Target, a DUF4097 family beta strand repeat-containing protein from Lactobacillus: ENKGGRYRISKDNVIAIYLPAKELQKIDMHLEDGDVDFYGNIQAKNIALSAEDGNITIDSLYAKNKAKIDSEDGDIEVDKLFTTNGAKITSEDGDIKVKQSNAHGYYLSSDDGDVTFKGTDHDNDDDGGSYTKNISSSNVLFAHSDDGDVTVN

Starting binder, a nanobody (VHH): QVQLVESGGGLVQPGGSLRLSCAASGISSNLYDTGWYRQAPGKQRELVARSILGILTKYADSVKGRFTISRDNDKSTVYLQMNSLKPEDTAVYYCNIIRPIEDTSGRYTSWGQGTQVTVSS

Structure prediction before any mutation:
Amino acid sequence: ENKGGRYRISKDNVIAIYLPAKELQKIDMHLEDGDVDFYGNIQAKNIALSAEDGNITIDSLYAKNKAKIDSEDGDIEVDKLFTTNGAKITSEDGDIKVKQSNAHGYYLSSDDGDVTFKGTDHDNDDDGGSYTKNISSSNVLFAHSDDGDVTVN
Amino acid sequence: QVQLVESGGGLVQPGGSLRLSCAASGISSNLYDTGWYRQAPGKQRELVARSILGILTKYADSVKGRFTISRDNDKSTVYLQMNSLKPEDTAVYYCNIIRPIEDTSGRYTSWGQGTQVTVSS
Repeated sequence: ENKGGRYRISKDNVIAIYLPAKELQKIDMHLEDGDVDFYGNIQAKNIALSAEDGNITIDSLYAKNKAKIDSEDGDIEVDKLFTTNGAKITSEDGDIKVKQSNAHGYYLSSDDGDVTFKGTDHDNDDDGGSYTKNISSSNVLFAHSDDGDVTVN
Repeated sequence: QVQLVESGGGLVQPGGSLRLSCAASGISSNLYDTGWYRQAPGKQRELVARSILGILTKYADSVKGRFTISRDNDKSTVYLQMNSLKPEDTAVYYCNIIRPIEDTSGRYTSWGQGTQVTVSS
């Protein structure tokens, strides 16, 4: 059993971070500016990523417990998202895209953007969109953007 | 039937505090969104604070740092703590509850009757 790791990421470049082979308890990263790409697999018991500005792109995220990803301005894209006890992905202005998830329930919403779940649009009459499935589950993907689109496949 | 009853309004001096309550009946689940809205005479109803499924909280810019939305699921009650009140906060305050419909984008929205808040010397 490992303690969590701590990493810093620069705005101007993609920084390759080589994680130890041991299981981490926690990954907790905060990025102030610039885009960041995580190649390969981010794995820990709990994962928290936040950005004030810039896009977050993740190939694979595996949280044995919970994942939390939030940004103020940038887009968030996760190809594969695995959690046991839920995920919270939020953005104020950016789009949120999750291409594959093991969640058992979904709460997806946007105040001004579109919501798409498994290829079907769930837009509201006025603005924005929402979609709800099995939210009493212990493994729910909560995804919300104020202005951006939310797409979960 | 969901019924919402607001209370806690009244007359208060500038700089004072009030706590509004919104008691809900007829709810079988804690899985709902909720919010507080206000309407001053001659103006449109505007968002004050909202809580999305108890997970994400948003506030109007004019009340950030002064107002706090919260809820007590055991009492089926939503609160709005209002501190550092200003004359501009004078309005009728309404609560709502939004219950999502499974496998859809549909929702059931319920509103309270409103409670008057007056901030005046």

The site lies on the target's beta strands and adjoining loops. The binder's CDR2 covers target Y107, F142 and H144, with salt bridges to target D111 and D146. CDR3 runs along target S130 to N134, and CDR1 reaches target Y107, I135 and S136. Residues are numbered sequentially along each chain, not by an antibody scheme.

All structures, and all verdicts on whether binding strengthens, weakens or holds, are computed rather than measured. Each design is made from and compared with the parent, the best sequence so far.

## Design 1: I101V + T104S

Both replacements remove a methyl group from CDR3. Binder I101 only grazes target T132, and binder T104 brushes target S130, Y131 and T132. Predicted affinity rises, and this becomes the parent.

V101 still makes little contact, but S104 forms a backbone-to-backbone hydrogen bond with target T132, and binder P100 now meets target Y107. Unbranched serine may let the two backbones approach more closely, although this design cannot divide the credit between the replacements.

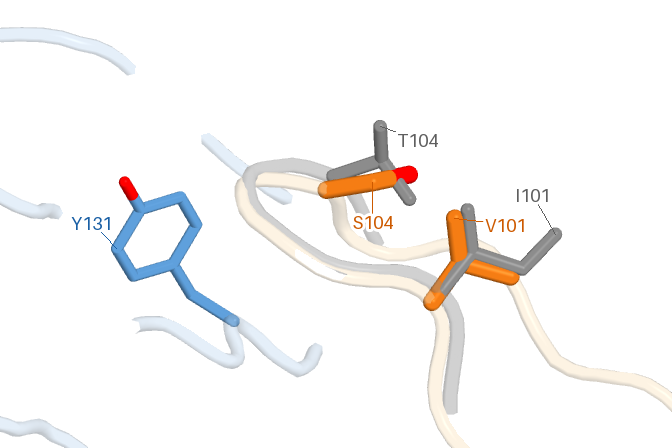
I101V + T104S near target Y131, with old side chains gray, new ones orange and target residues blue. In every panel, a dashed line is a polar contact in that particular model; the text counts only contacts that most of the models share.

## Design 2: S104T + S105V

Two CDR3 serines become beta-branched residues. In the parent, their backbones hydrogen-bond to target T132 and S130, respectively. The pair is computed to be strongly unfavorable and is dropped.

No reliable bound structure emerges, so there are no new contacts to inspect. Branching next to the backbone may hinder the loop's approach to the target strand.

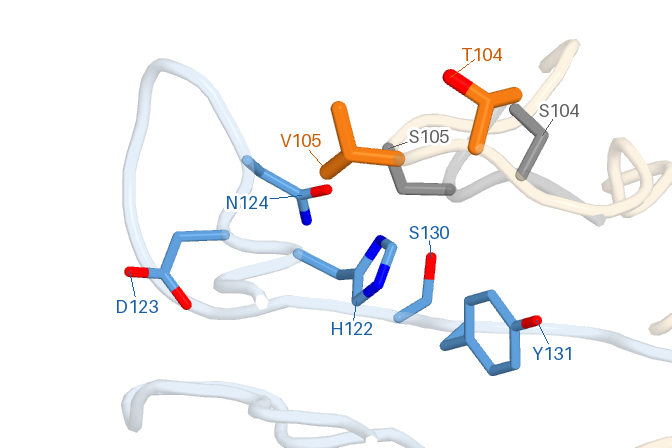
S104T + S105V with target H122, D123, N124, S130 and Y131.

## Design 3: S104I

A larger, hydrophobic isoleucine replaces binder S104, whose backbone pairs with target T132. Predicted affinity falls sharply, and serine stays.

Again the binder cannot be placed with confidence. One replacement at 104 is enough for this, perhaps because there is little room for a bigger side chain.

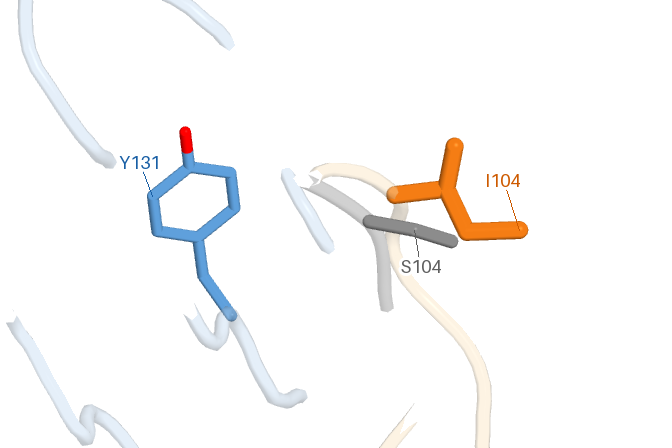
S104I beside target Y131.

## Design 4: I52L

In CDR2, I52 rests against target Y107, F142 and H144. Leucine has the same size but branches one carbon farther out. The replacement is computed to be favorable and is carried forward.

L52 touches the same three rings. Binder D33 gains packing against target Y107, while binder P100 loses it. Since the partners of position 52 are unchanged, a better match in shape is the likely reason.

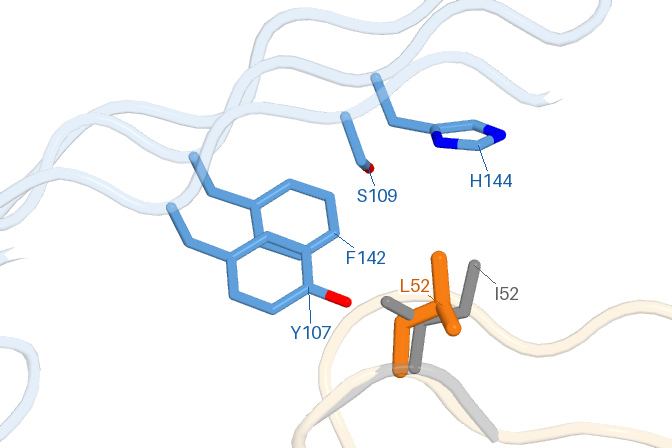
I52L among target Y107, S109, F142 and H144.

## Design 5: D103V

Valine replaces D103 in CDR3, which hydrogen-bonds to target Y131 and pairs its backbone with target T132. There is a large decrease in predicted affinity, so the parent stands.

V103 has no consistent contact, and binder S104 also loses its bond to target T132. A new salt bridge from binder R50 to target D146 does not compensate. Valine cannot supply aspartate's side-chain hydrogen bond, and it appears to disturb the backbone pairing too.

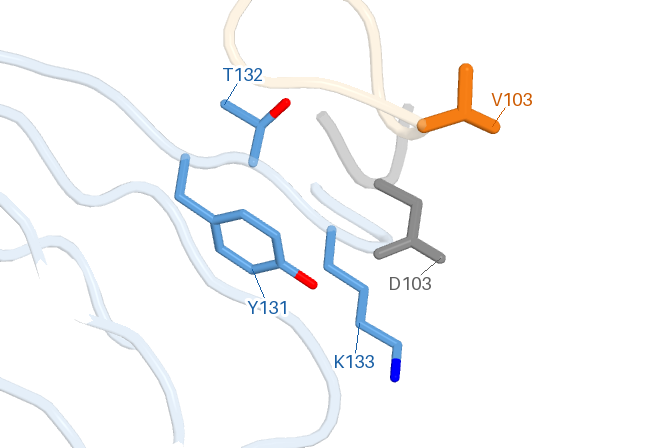
D103V with target Y131, T132 and K133.

## Design 6: P100H

Histidine replaces P100, a CDR3 residue lying against target T132. Predicted affinity increases, making this the new parent.

H100 touches both T132 and Y107 of the target. Elsewhere, binder R50 gains a hydrogen bond to target H144 and a salt bridge to target D146, and binder D103 settles against target Y131. The imidazole ring probably helps by reaching the tyrosine, and removing proline's backbone constraint may also let the loop sit better.

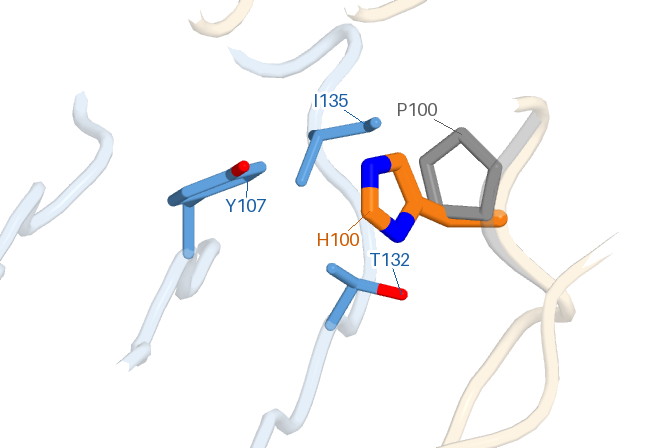
P100H with target Y107, T132 and I135.

## Design 7: S104Y

Binder S104, a backbone partner of target T132, becomes a bulky tyrosine. This is computed to be highly unfavorable and is not kept.

Y104 loses the backbone bond and only skims target Y131 and T132. Binder L52 no longer packs against target Y107, nor binder D103 against target Y131, though binder S105 reaches target H122. The ring seems to push the loop off the strand, with effects extending to CDR2.

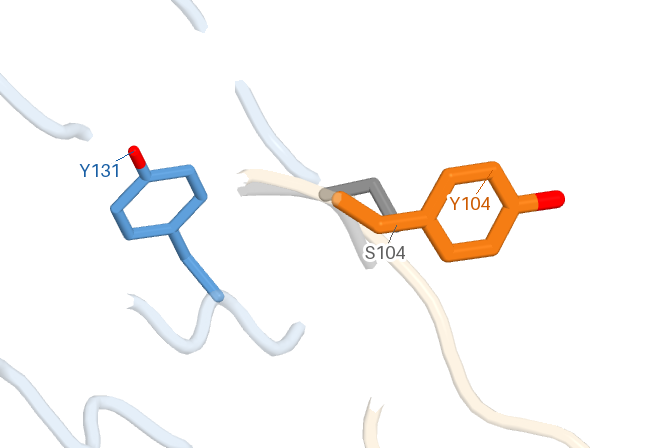
S104Y beside target Y131.

## Design 8: L52I

Binder L52, in contact with target Y107, F142 and H144, returns to isoleucine. Predicted affinity falls steeply, and leucine is retained.

I52 keeps target Y107 and F142 but misses H144. Binder R50 loses its bonds to target H144 and D146, and binder D33 its packing on target Y107. Together with design 4, this suggests that the position of the branch affects how neighboring residues sit as well.

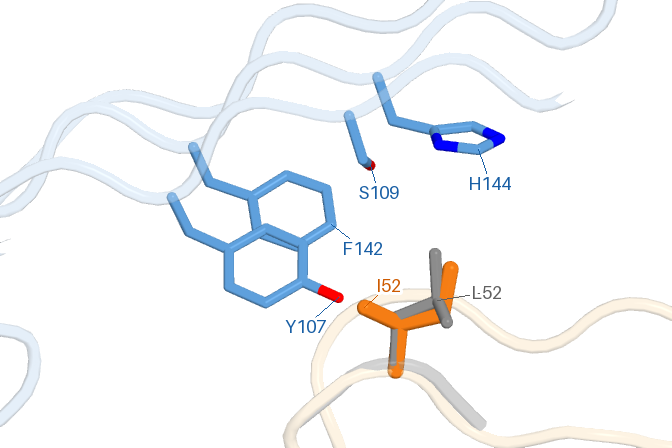
L52I among target Y107, S109, F142 and H144.

## Design 9: V101S

Small, polar serine replaces binder V101, which in the current parent hydrogen-bonds through its backbone to target T132. Predicted affinity decreases greatly, so valine stays.

S101 keeps that bond, yet three packing contacts disappear: binder L53 with target I135, binder E102 with target K133, and binder D103 with target Y131. Valine's side chain may therefore act indirectly, supporting the loop's shape.

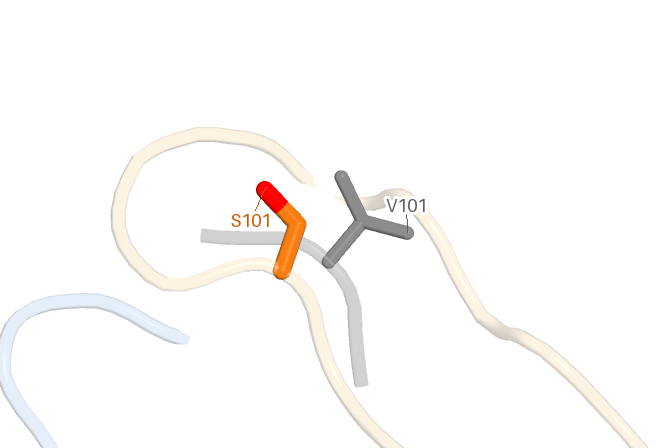
V101S, with no target residue near enough to be drawn.

## Design 10: L53A

In CDR2, L53 spans target Y107 and I135, and alanine trims it to a methyl group. The change is computed to be unfavorable and is set aside.

A53 still touches target Y107 but cannot reach I135, while binder S105 picks up target H122. Losing hydrophobic contact with the isoleucine is the likely cost.

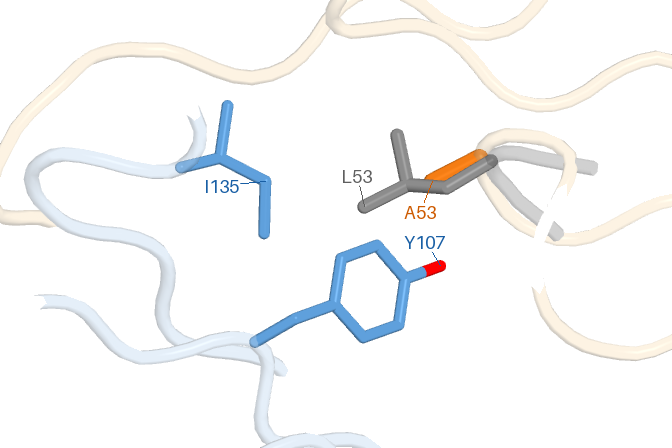
L53A with target Y107 and I135.

## Design 11: D103Y

Tyrosine replaces binder D103, which hydrogen-bonds and packs with target Y131 and pairs with the backbone of target T132. Predicted affinity falls, and aspartate remains.

Y103 gives up target Y131, instead lying against target K133 and hydrogen-bonding to N134. These contacts apparently do not repay the loss. Unlike valine, however, tyrosine preserves the backbone pairing, which may explain its smaller penalty.

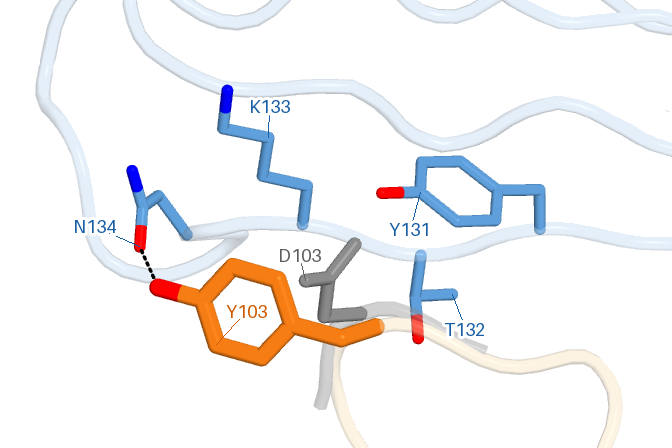
D103Y with target Y131, T132, K133 and N134.

## Design 12: L52G

Glycine removes the side chain that binder L52 sets against target Y107, F142 and H144. The result is a large fall in predicted affinity, and the parent is unchanged.

G52 makes no lasting contact. Binder I55 also loses its packing on target K88, and binder L56 leaves target F142 and H144. Leucine seems to anchor this stretch of CDR2, and glycine's flexibility may add to the damage.

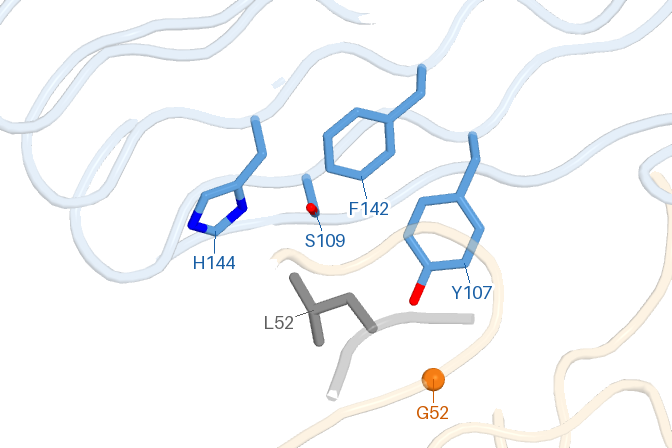
L52G among target Y107, S109, F142 and H144.

## Design 13: S104T

Binder S104, backbone-bonded to target T132, regains the methyl group of the starting threonine. Predicted affinity decreases, and serine is kept.

T104 retains the bond, but binder D103 trades its packing on target Y131 for a salt bridge with target K133. Even one methyl group appears to shift the loop. This supports a role for T104S in design 1 and fits the heavier penalties for isoleucine and tyrosine.

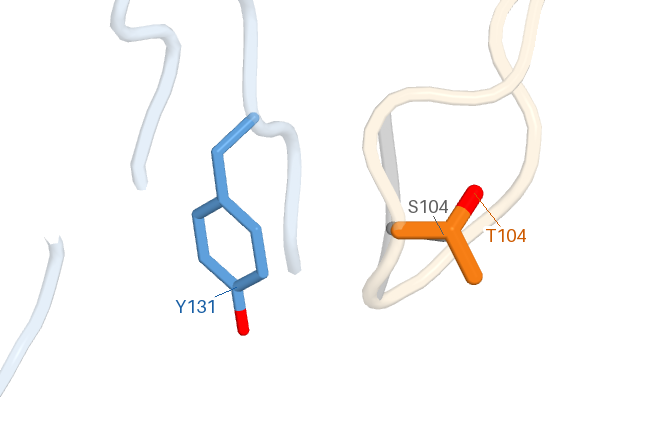
S104T beside target Y131.

## Design 14: I55V

Valine shortens I55 in CDR2, which touches target K88 and F142 and makes a backbone hydrogen bond to that lysine. Predicted affinity is essentially unchanged, and the parent keeps isoleucine.

V55 preserves all these contacts, so the extra carbon probably contributes little.

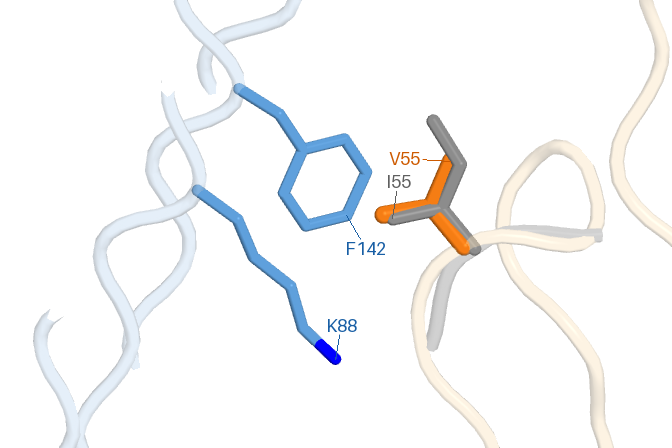
I55V with target K88 and F142.

## Design 15: V101T

Threonine swaps one methyl of binder V101 for a hydroxyl, at a residue whose backbone bonds to target T132. The replacement is computed to be very unfavorable and is discarded.

The backbone bond survives, but binder E102 loses its packing on target K133, and binder D103 loses both contacts with target Y131. Threonine nearly matches valine in shape, so polarity is the likely problem, as it may be with serine.

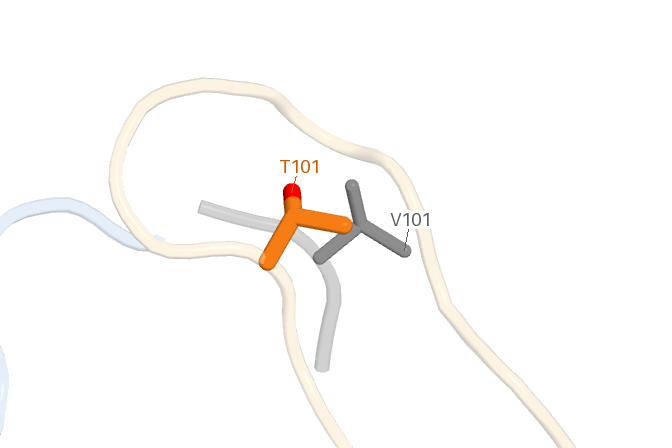
V101T, with no target residue close enough to appear.

## Design 16: L31W + H100N

Tryptophan replaces L31 in CDR1, which lies against target I135 and S136. Asparagine replaces binder H100, which touches target Y107 and T132. Predicted affinity decreases sharply, and neither replacement is kept.

W31 has the same partners as leucine, whereas N100 retains only target T132. Losing the tyrosine contact is a plausible cause, but a poor fit of the large tryptophan cannot be excluded.

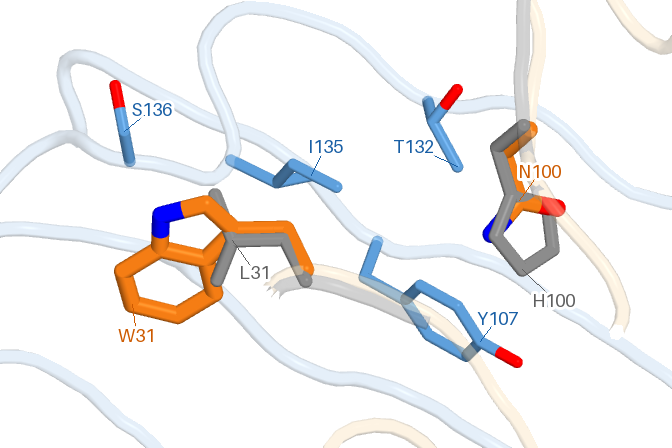
L31W + H100N with target Y107, T132, I135 and S136.

## Design 17: L56V + E102L

Valine replaces L56 in CDR2, which covers target T90, F142 and H144. Leucine replaces E102 in CDR3, which rests on target K133 and hydrogen-bonds to the backbone of target N134. Together they are computed to be strongly unfavorable, and the parent stands.

V56 now touches target K88 and F142, and L102 only target I135. Binder I55 loses its backbone bond to target K88, and binder D103 its contacts with target Y131. Shorter reach at 56 and loss of the carboxylate at 102 could each contribute.

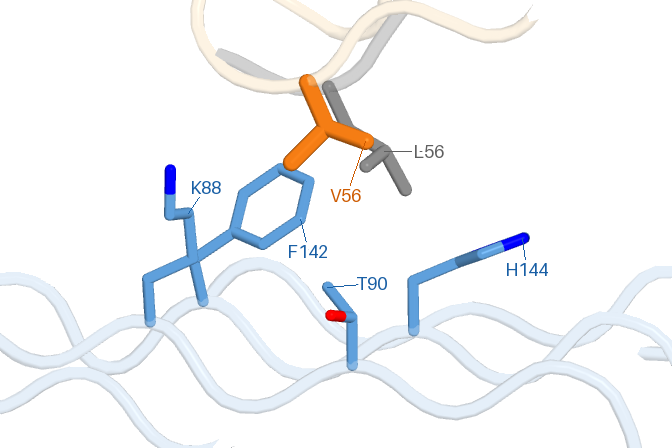
L56V with target K88, T90, F142 and H144.

## What the target wants

The best overall is design 6, which carries I52L + P100H + I101V + T104S. Its predicted affinity is far above that of the start, and its interface is modelled with confidence.

Final sequence: QVQLVESGGGLVQPGGSLRLSCAASGISSNLYDTGWYRQAPGKQRELVARSLLGILTKYADSVKGRFTISRDNDKSTVYLQMNSLKPEDTAVYYCNIIRHVEDSSGRYTSWGQGTQVTVSS

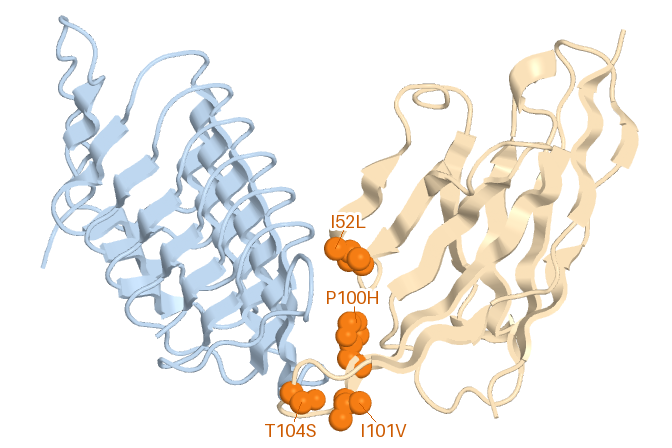
The final complex, with the target pale blue, the binder pale orange and side chains that differ from the start as orange spheres.

Over target Y107, F142 and H144, the predictions favor a well-shaped hydrophobic CDR2. Binder position 52 prefers leucine to isoleucine or glycine, 53 benefits from enough length to reach target I135, and 55 accepts isoleucine or valine. Binder R50 and K58 add salt bridges to the nearby target aspartates, though neither is varied here.

Along target S130 to N134, the predictions favor a CDR3 that hydrogen-bonds through its backbone, especially to target T132. The preferred binder residues are histidine at 100 to reach target Y107, nonpolar valine at 101, aspartate at 103 to engage target Y131, and small serine at 104. Binder L31, L56, E102 and S105 are reasonable to keep, although each is replaced only as part of a pair.

The predictions argue against trimming binder positions 52 or 53, putting a polar side chain at 101, exchanging the aspartate at 103 for valine or tyrosine, and adding bulk at 104.